Interviewer: How does a nanobody grip a surface that mixes greasy side chains, charged lysines and exposed backbone? That is the problem posed by this site on a helix-turn-helix domain-containing protein from Bacteroidales.

The target sequence is: MAYKVNSLEEMPNALSYLIESVEVLQTKVNALQHKQASNSPKWMDIDELCAYLPSHPAKQTVYGWVSTKQIPVHKINKALAFLQSEIDDWLKNKSHKTQDDLMEEAKQFVESKKIIR

The starting nanobody, numbered sequentially rather than by an antibody scheme, is: QVQLQESGGGLVQAGGSLRLSCAASGRTSSIDIMGWFRQAPGKEREFVAAIILDLDIPNYADSVKGRFTISRDNAKNTVYLQMNSLKPEDTAVYYCAADWLDGNYGEWEYWGQGTQVTVSS

Co-folded model of the target and the binder:
Amino acid sequence: MAYKVNSLEEMPNALSYLIESVEVLQTKVNALQHKQASNSPKWMDIDELCAYLPSHPAKQTVYGWVSTKQIPVHKINKALAFLQSEIDDWLKNKSHKTQDDLMEEAKQFVESKKIIR
Amino acid sequence: QVQLQESGGGLVQAGGSLRLSCAASGRTSSIDIMGWFRQAPGKEREFVAAIILDLDIPNYADSVKGRFTISRDNAKNTVYLQMNSLKPEDTAVYYCAADWLDGNYGEWEYWGQGTQVTVSS
């Protein structure tokens, strides 16, 4: 909605409106810049991962997960690297792993019936 | 692309020792992790030990800690499993496995054909 100024007596209100509008725009611009920065890939080393995870596991525990293929991980320059987005997804899937486990069990059940028949 | 060949299995008395070897061939430059699994008759295959090759970081199942040692040669293409203080419950087919670290997790990509280890009382 456009703000119209028809007289000099309206200038204090028009100025206040402009100030508020500028403040709202500044807030929106800051939020957009923050959102863009948060969309950038964030890589963690093992120390950062241990601090990031809610359980704060020891490094030996994380090495165990890597050694048994239980956690998404990359090797970059001969070091372990963890992509935050993959870890976030991994945490979510760990909470809902039961649904994927049930689908796999149903698939195995169907396959075993085919063999018996 | 990657072939794994186990060796060193056999029959041994309880309390004895064996050393298993797993040689990797083919496109081995991409392999980041190697390990050992075992399967006794009528049981599910279970994890025994693994090593993160470039970091030389081993990991062991609780049932073998202190008795088994995983290591590798300098070329990273061969890993060893030194098994000491063997017990009859260690009797199983031992499988070598290998994979790379690429953001995926779950099943291992490459498997050997297995080597039998039998521990008699």
């Amino acid at each position: 909605m456009a703000y119209k100024v028809n007289s000099l007596e309206e200038m204090p209100n028009a100025l206040s409106y402009l100030i508020e509008s500028v403040e709202v725009l500044q807030t929106k611009v800051n939020a957009l810049q923050h959102k863009q920065a948060s969309n950038s890939p964030k890589w963690m080393d093992i120390d950062e991962l241990c601090a990031y995870l809610p359980s704060h596991p020891a490094k030996q525990t994380v090495y165990g997960w890597v050694s048994t293929k239980q956690i998404p991980v990359h090797k970059i320059n001969k070091a372990l690297a963890f992509l935050q987005s993959e870890i976030d997804d991994w945490l979510k899937n760990k909470s809902h792993k039961t649904q994927d486990d049930l689908m796999e069990e149903a698939k195995q059940f169907v396959e075993s019936k085919k063999i018996i028949r | 692309q990657v072939q794994l060949q186990e060796s060193g299995g056999g029959l041994v008395q309880a309390g004895g020792s064996l050393r298993l070897s797993c040689a990797a061939s083919g496109r081995t430059s991409s392999i980041d992790i190697m390990g050992w699994f075992r399967q006794a008759p009528g049981k599910e295959r279970e994890f025994v030990a693994a090593i993160i090759l470039d970091l030389d970081i081993p990991n062991y199942a609780d049932s073998v800690k202190g008795r088994f040692t995983i290591s590798r040669d300098n070329a990273k293409n061969t890993v060893y499993l030194q098994m000491n203080s063997l017990k009859p419950e260690d009797t199983a087919v031992y499988y070598c496995a290998a994979d790379w670290l690429d953001g995926n997790y779950g099943e291992w990509e490459y498997w050997g054909q297995g080597t039998q280890v039998t521990v008699s009382s």

Designer: Burying nonpolar surface helps, but polar groups that lose their water need new partners. The starting binder meets a target helix with CDR1, CDR2 and some framework, while CDR3 follows the adjoining loop. All structures and outcomes here are model predictions, not experimental findings.

Interviewer: With that as the working design, what would you expect from I33S+I52N in the first trial?

Designer: Expect much weaker binding. The binder's I33 rests on target S67, and its I52 on target V66. The variant has no reliable pose, but smaller or more polar side chains plausibly cover this helix poorly.

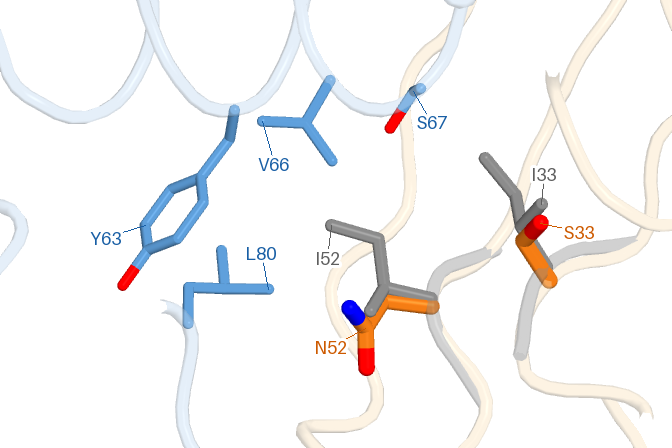
I33S+I52N laid onto the working design's pose near target Y63, V66, S67 and L80, with old side chains gray, new ones orange and target residues blue. Only one of the repeated predictions is pictured each time, with dashes for its possible hydrogen bonds; the text counts only contacts that most of the models share.

Interviewer: Does I33N+I57Y push affinity up or down?

Designer: Down, in the prediction. The replacements alter the binder's contacts with target S67 and Y63. With no dependable pose, I can't tell which one matters.

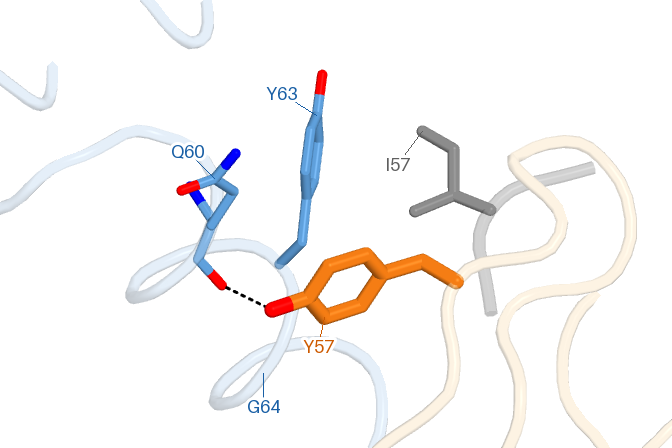
I57Y beside target Q60, Y63 and G64.

Interviewer: Does I57Y+N59E outperform the working design?

Designer: No, it is predicted to fall far short. The binder's N59 lies against target G64 and S67, where a glutamate might bury an unpaired charge. But the pose is uncertain, and the contact with target Y63 changes too.

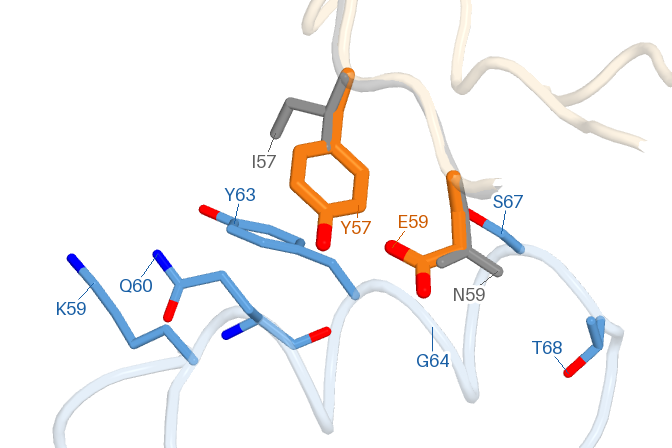
I57Y+N59E laid onto the working design's pose near target Y63, G64 and S67.

Interviewer: What should we expect from I57T+L101Y?

Designer: A large predicted loss, with no settled pose. The binder's L101 fits against target V66 and V73, where tyrosine may be too bulky. Threonine also offers target Y63 less nonpolar surface.

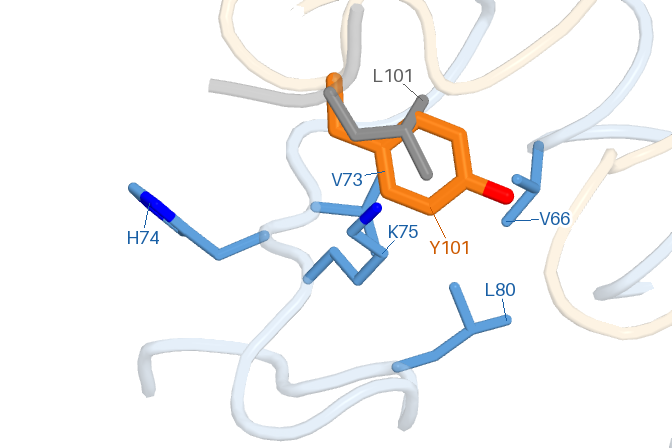
L101Y laid onto the working design's pose near target V66 and V73.

Interviewer: Which way does D54W+L55V move affinity?

Designer: Sharply down, by prediction. Tryptophan cannot keep the salt bridge from binder D54 to target K75, and valine has less reach than the leucine touching target L80. Either could contribute, though the new arrangement is unresolved.

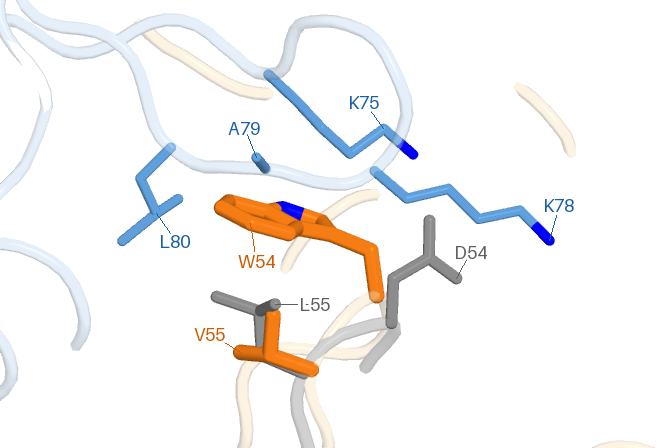
D54W+L55V laid onto the working design's pose near target K75, K78, A79 and L80.

Interviewer: Would D54S+G106D beat the working design?

Designer: No, its modelled binding is far weaker, with no trustworthy pose. Again the charge facing target K75 goes. The binder's G106 also makes a backbone hydrogen bond with target K69, which may depend on glycine's flexibility.

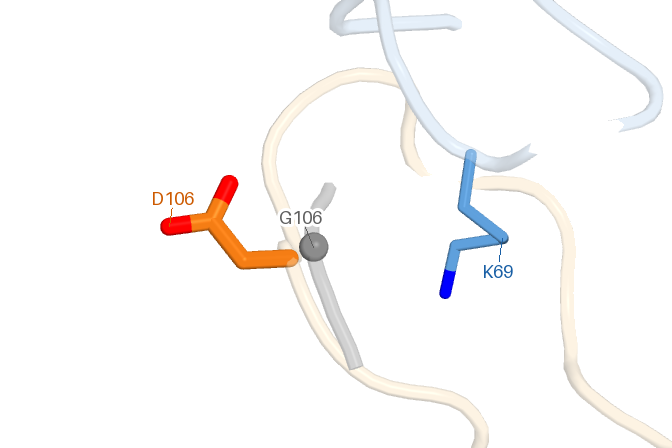
G106D laid onto the working design's pose near target K69.

Interviewer: What happens with I52L+Y105E?

Designer: Expect much weaker binding. The binder's Y105 spreads over target Q70, I71, P72 and W90, a largely nonpolar patch that should suit a ring better than a carboxylate. Without a firm pose, I can't separate that from the change facing target V66.

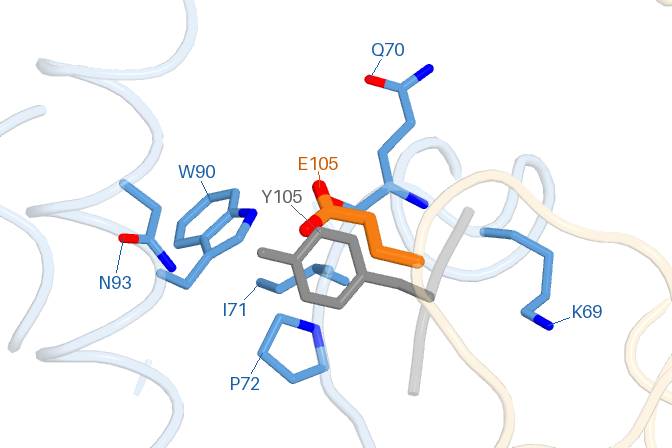
Y105E laid onto the working design's pose near target Q70, I71, P72 and W90.

Interviewer: Your opinion on I33R+D99P, up or down?

Designer: Far down, the model says, and it finds no convincing pose. Proline removes binder D99's salt bridge with target K69 and constrains the backbone. Arginine may also crowd target S67.

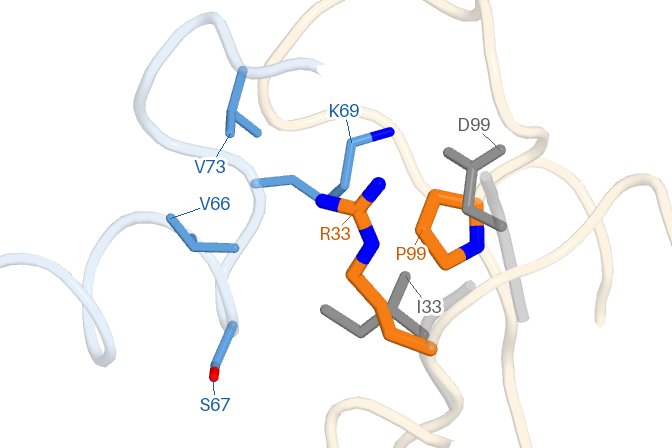
I33R+D99P laid onto the working design's pose near target V66, S67 and K69.

Interviewer: Is I57T+Y105M an improvement?

Designer: No, predicted binding is much weaker and the placement doubtful. Methionine is nonpolar but lacks a flat face for target P72 and W90, so greasiness alone may not suffice. Threonine facing target Y63 could equally be responsible.

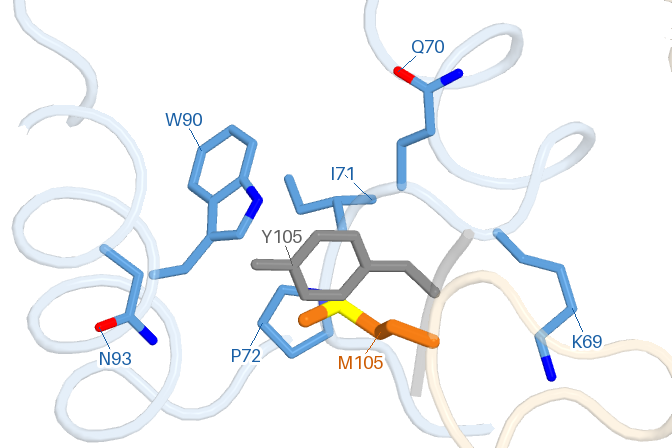
Y105M beside target Q70, I71, P72 and W90.

Interviewer: What would you expect from L55M+G103I?

Designer: Weaker binding, likely. The binder's G103 pairs its backbone with target V73, and branched isoleucine may distort that turn. Methionine also changes the contact with target L80, and there is no clear pose to distinguish them.

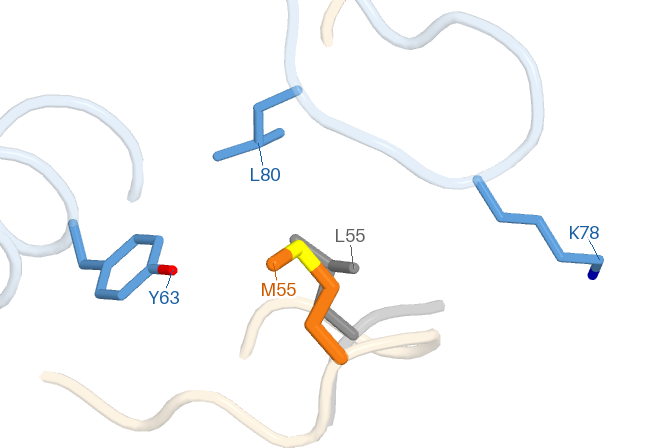
L55M beside target Y63, K78 and L80.

Interviewer: Does L55F+W100K move affinity up or down?

Designer: Up, by a large predicted margin, and it becomes the working design. Where leucine touched only target L80, the binder's F55 covers K78, A79 and L80, plausibly thanks to its broad ring. Binder position 100 only grazes target K69, before and after. Backbone hydrogen bonds also appear from binder L101 to target K75 and from binder N104 to target K69. The contacts point toward F55, but neither replacement is tested alone.

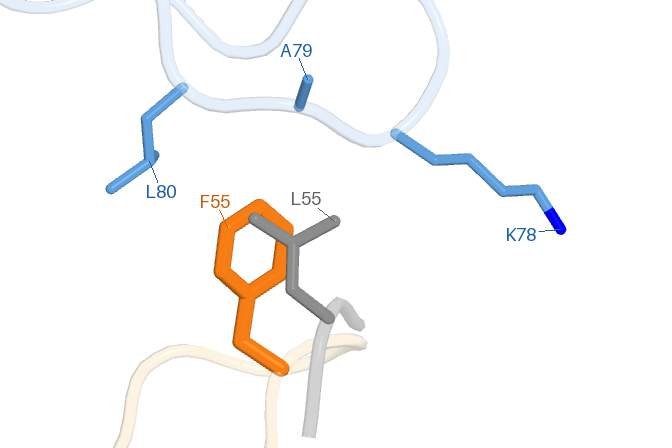
L55F beside target K78, A79 and L80.

Interviewer: Does I52L+N59E outperform this new working design?

Designer: No, it is computed to bind far more weakly, without a credible pose. The binder positions face target V66 and S67. Both trials with glutamate at 59 fare badly, which hints that charge is unwelcome there.

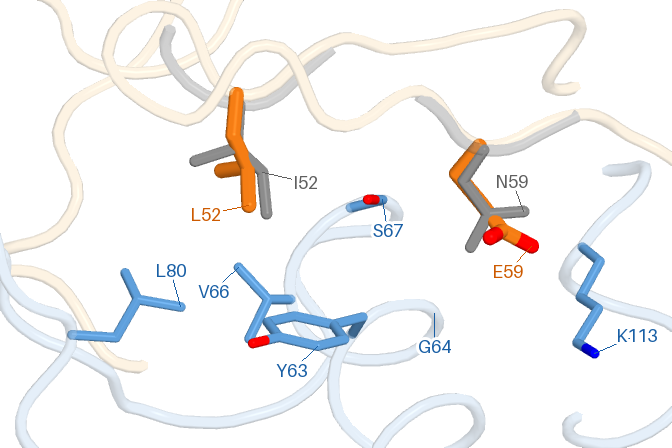
I52L+N59E laid onto the working design's pose near target Y63, G64, V66 and S67.

Interviewer: What do you expect of G103S+N104M?

Designer: Much weaker predicted binding, and no secure pose. These binder residues make backbone hydrogen bonds to target V73 and K69. Both replacements of G103 accompany losses, so this turn may need glycine, though neither is isolated.

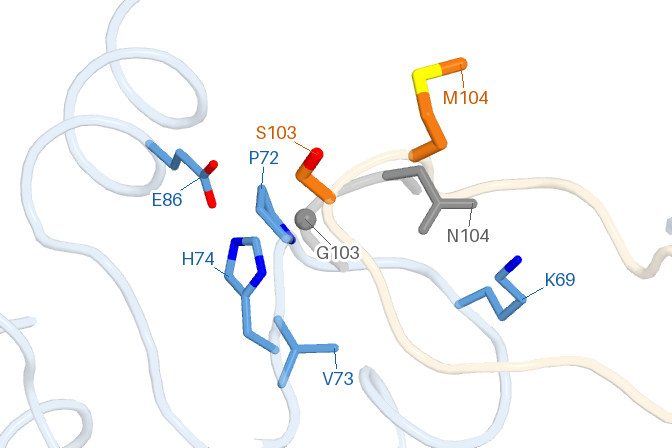
G103S+N104M beside target K69, P72, V73 and H74.

Interviewer: Which direction does I33N+E107W take affinity?

Designer: Neither, it seems from the prediction, so the working design stays. The binder's N33 keeps the contact with target S67 and adds hydrogen bonds to the backbone of V66 and S67, perhaps just repaying the cost of burying an amide. Binder position 107 hardly reaches target K69 either way.

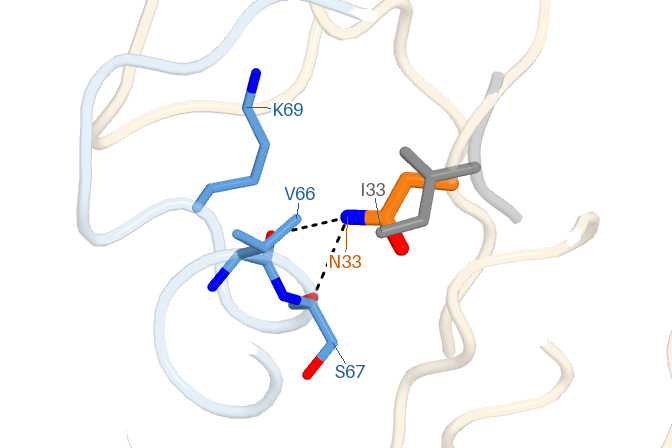
I33N beside target V66, S67 and K69.

Interviewer: Does I52L+I57Y do better than the working design?

Designer: No, predicted binding is on par, so neither is kept. Leucine still meets target V66, and tyrosine still meets target Y63. This tolerance makes N59E the likelier cause of the loss with I52L+N59E.

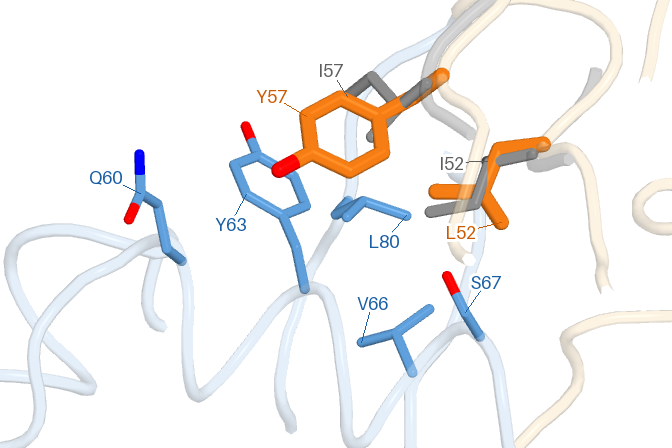
I52L+I57Y beside target Y63, V66, S67 and L80.

Interviewer: What would L101I+N104F do?

Designer: Expect much weaker binding, with a shifted pose. The binder's I101 touches target V73, H74, K75 and L80, but loses leucine's contact with V66 and its backbone bond to K75. Branching next to the backbone may spoil the fit. The binder's F104 retains the bond to target K69, though its bulk could contribute.

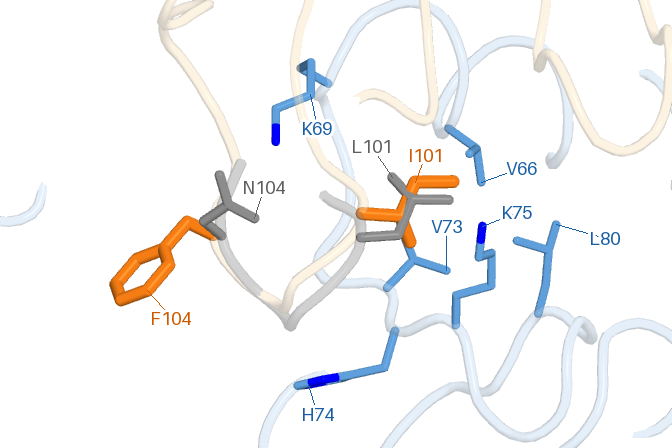
L101I+N104F beside target V66, K69, V73, H74, K75 and L80.

Interviewer: Up or down for I33V+Y105D?

Designer: Steeply down in the model, with no reliable pose. Valine trims the side chain facing target S67, and aspartate puts a charge where the ring covered target P72 and W90. Every variant lacking binder Y105 fares badly, suggesting the ring matters.

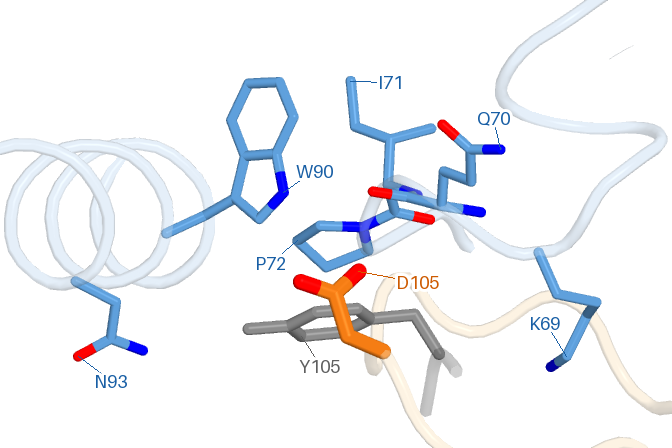
Y105D laid onto the working design's pose near target Q70, I71, P72 and W90.

Interviewer: Does N104K+E107W outperform the working design?

Designer: Yes, it is predicted to bind better, and both replacements are kept. The binder's K104 preserves the backbone bond to target K69, while W107 only brushes that residue, as glutamate did. These contacts don't explain the gain. E107W brought no net change alongside I33N, which hints at K104 without proving it.

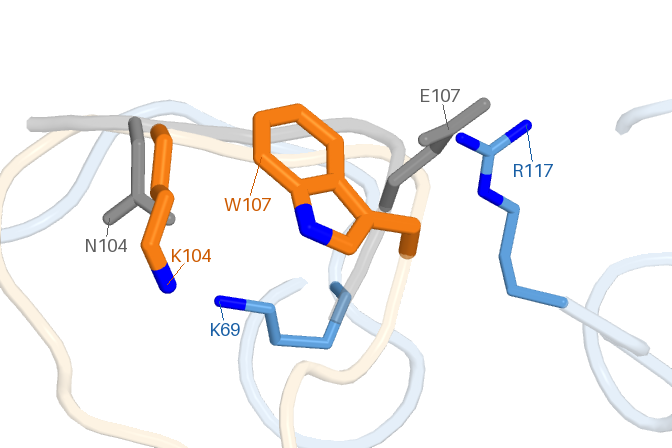
N104K+E107W beside target K69 and R117.

Interviewer: Where does that leave the binder?

Designer: The best design carries L55F+W100K+N104K+E107W. It is predicted to bind far better than the start, with moderate confidence in the interface.

Its sequence is: QVQLQESGGGLVQAGGSLRLSCAASGRTSSIDIMGWFRQAPGKEREFVAAIILDFDIPNYADSVKGRFTISRDNAKNTVYLQMNSLKPEDTAVYYCAADKLDGKYGWWEYWGQGTQVTVSS

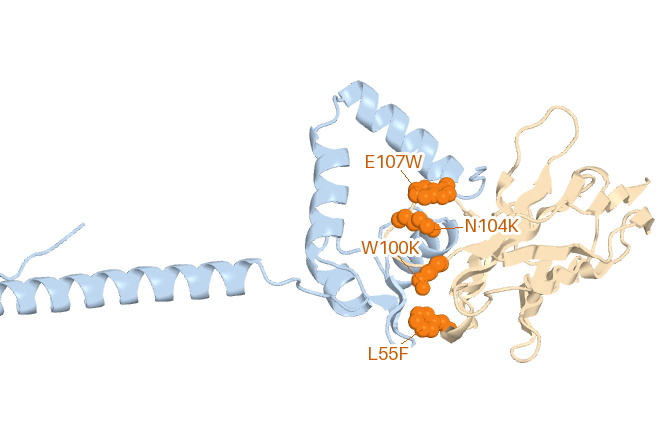
The whole final complex, with the target pale blue, the binder pale orange and side chains that differ from the start as orange spheres.

Interviewer: What does this target want from a binder?

Designer: The predictions favor nonpolar contacts flanked by paired charges, though the paired replacements make each assignment an inference. On the binder, they favor phenylalanine at 55 over target K78, A79 and L80, leucine at 101 against target V66 and V73, and tyrosine at 105 over target P72 and W90. Binder aspartates 32 and 54 pair with target K75, and aspartate 99 with target K69. Glycines at binder 103 and 106 appear to help CDR3 hydrogen bond with the target's backbone.

There seems to be latitude for isoleucine or asparagine at binder 33, isoleucine or leucine at 52, and isoleucine or tyrosine at 57. The best design also has lysines at 100 and 104 and tryptophan at 107, for reasons the contacts leave open. The predictions argue against glutamate at binder 59, removing the acids at 54 or 99, replacing those glycines, reshaping L101, or giving up the ring at 105.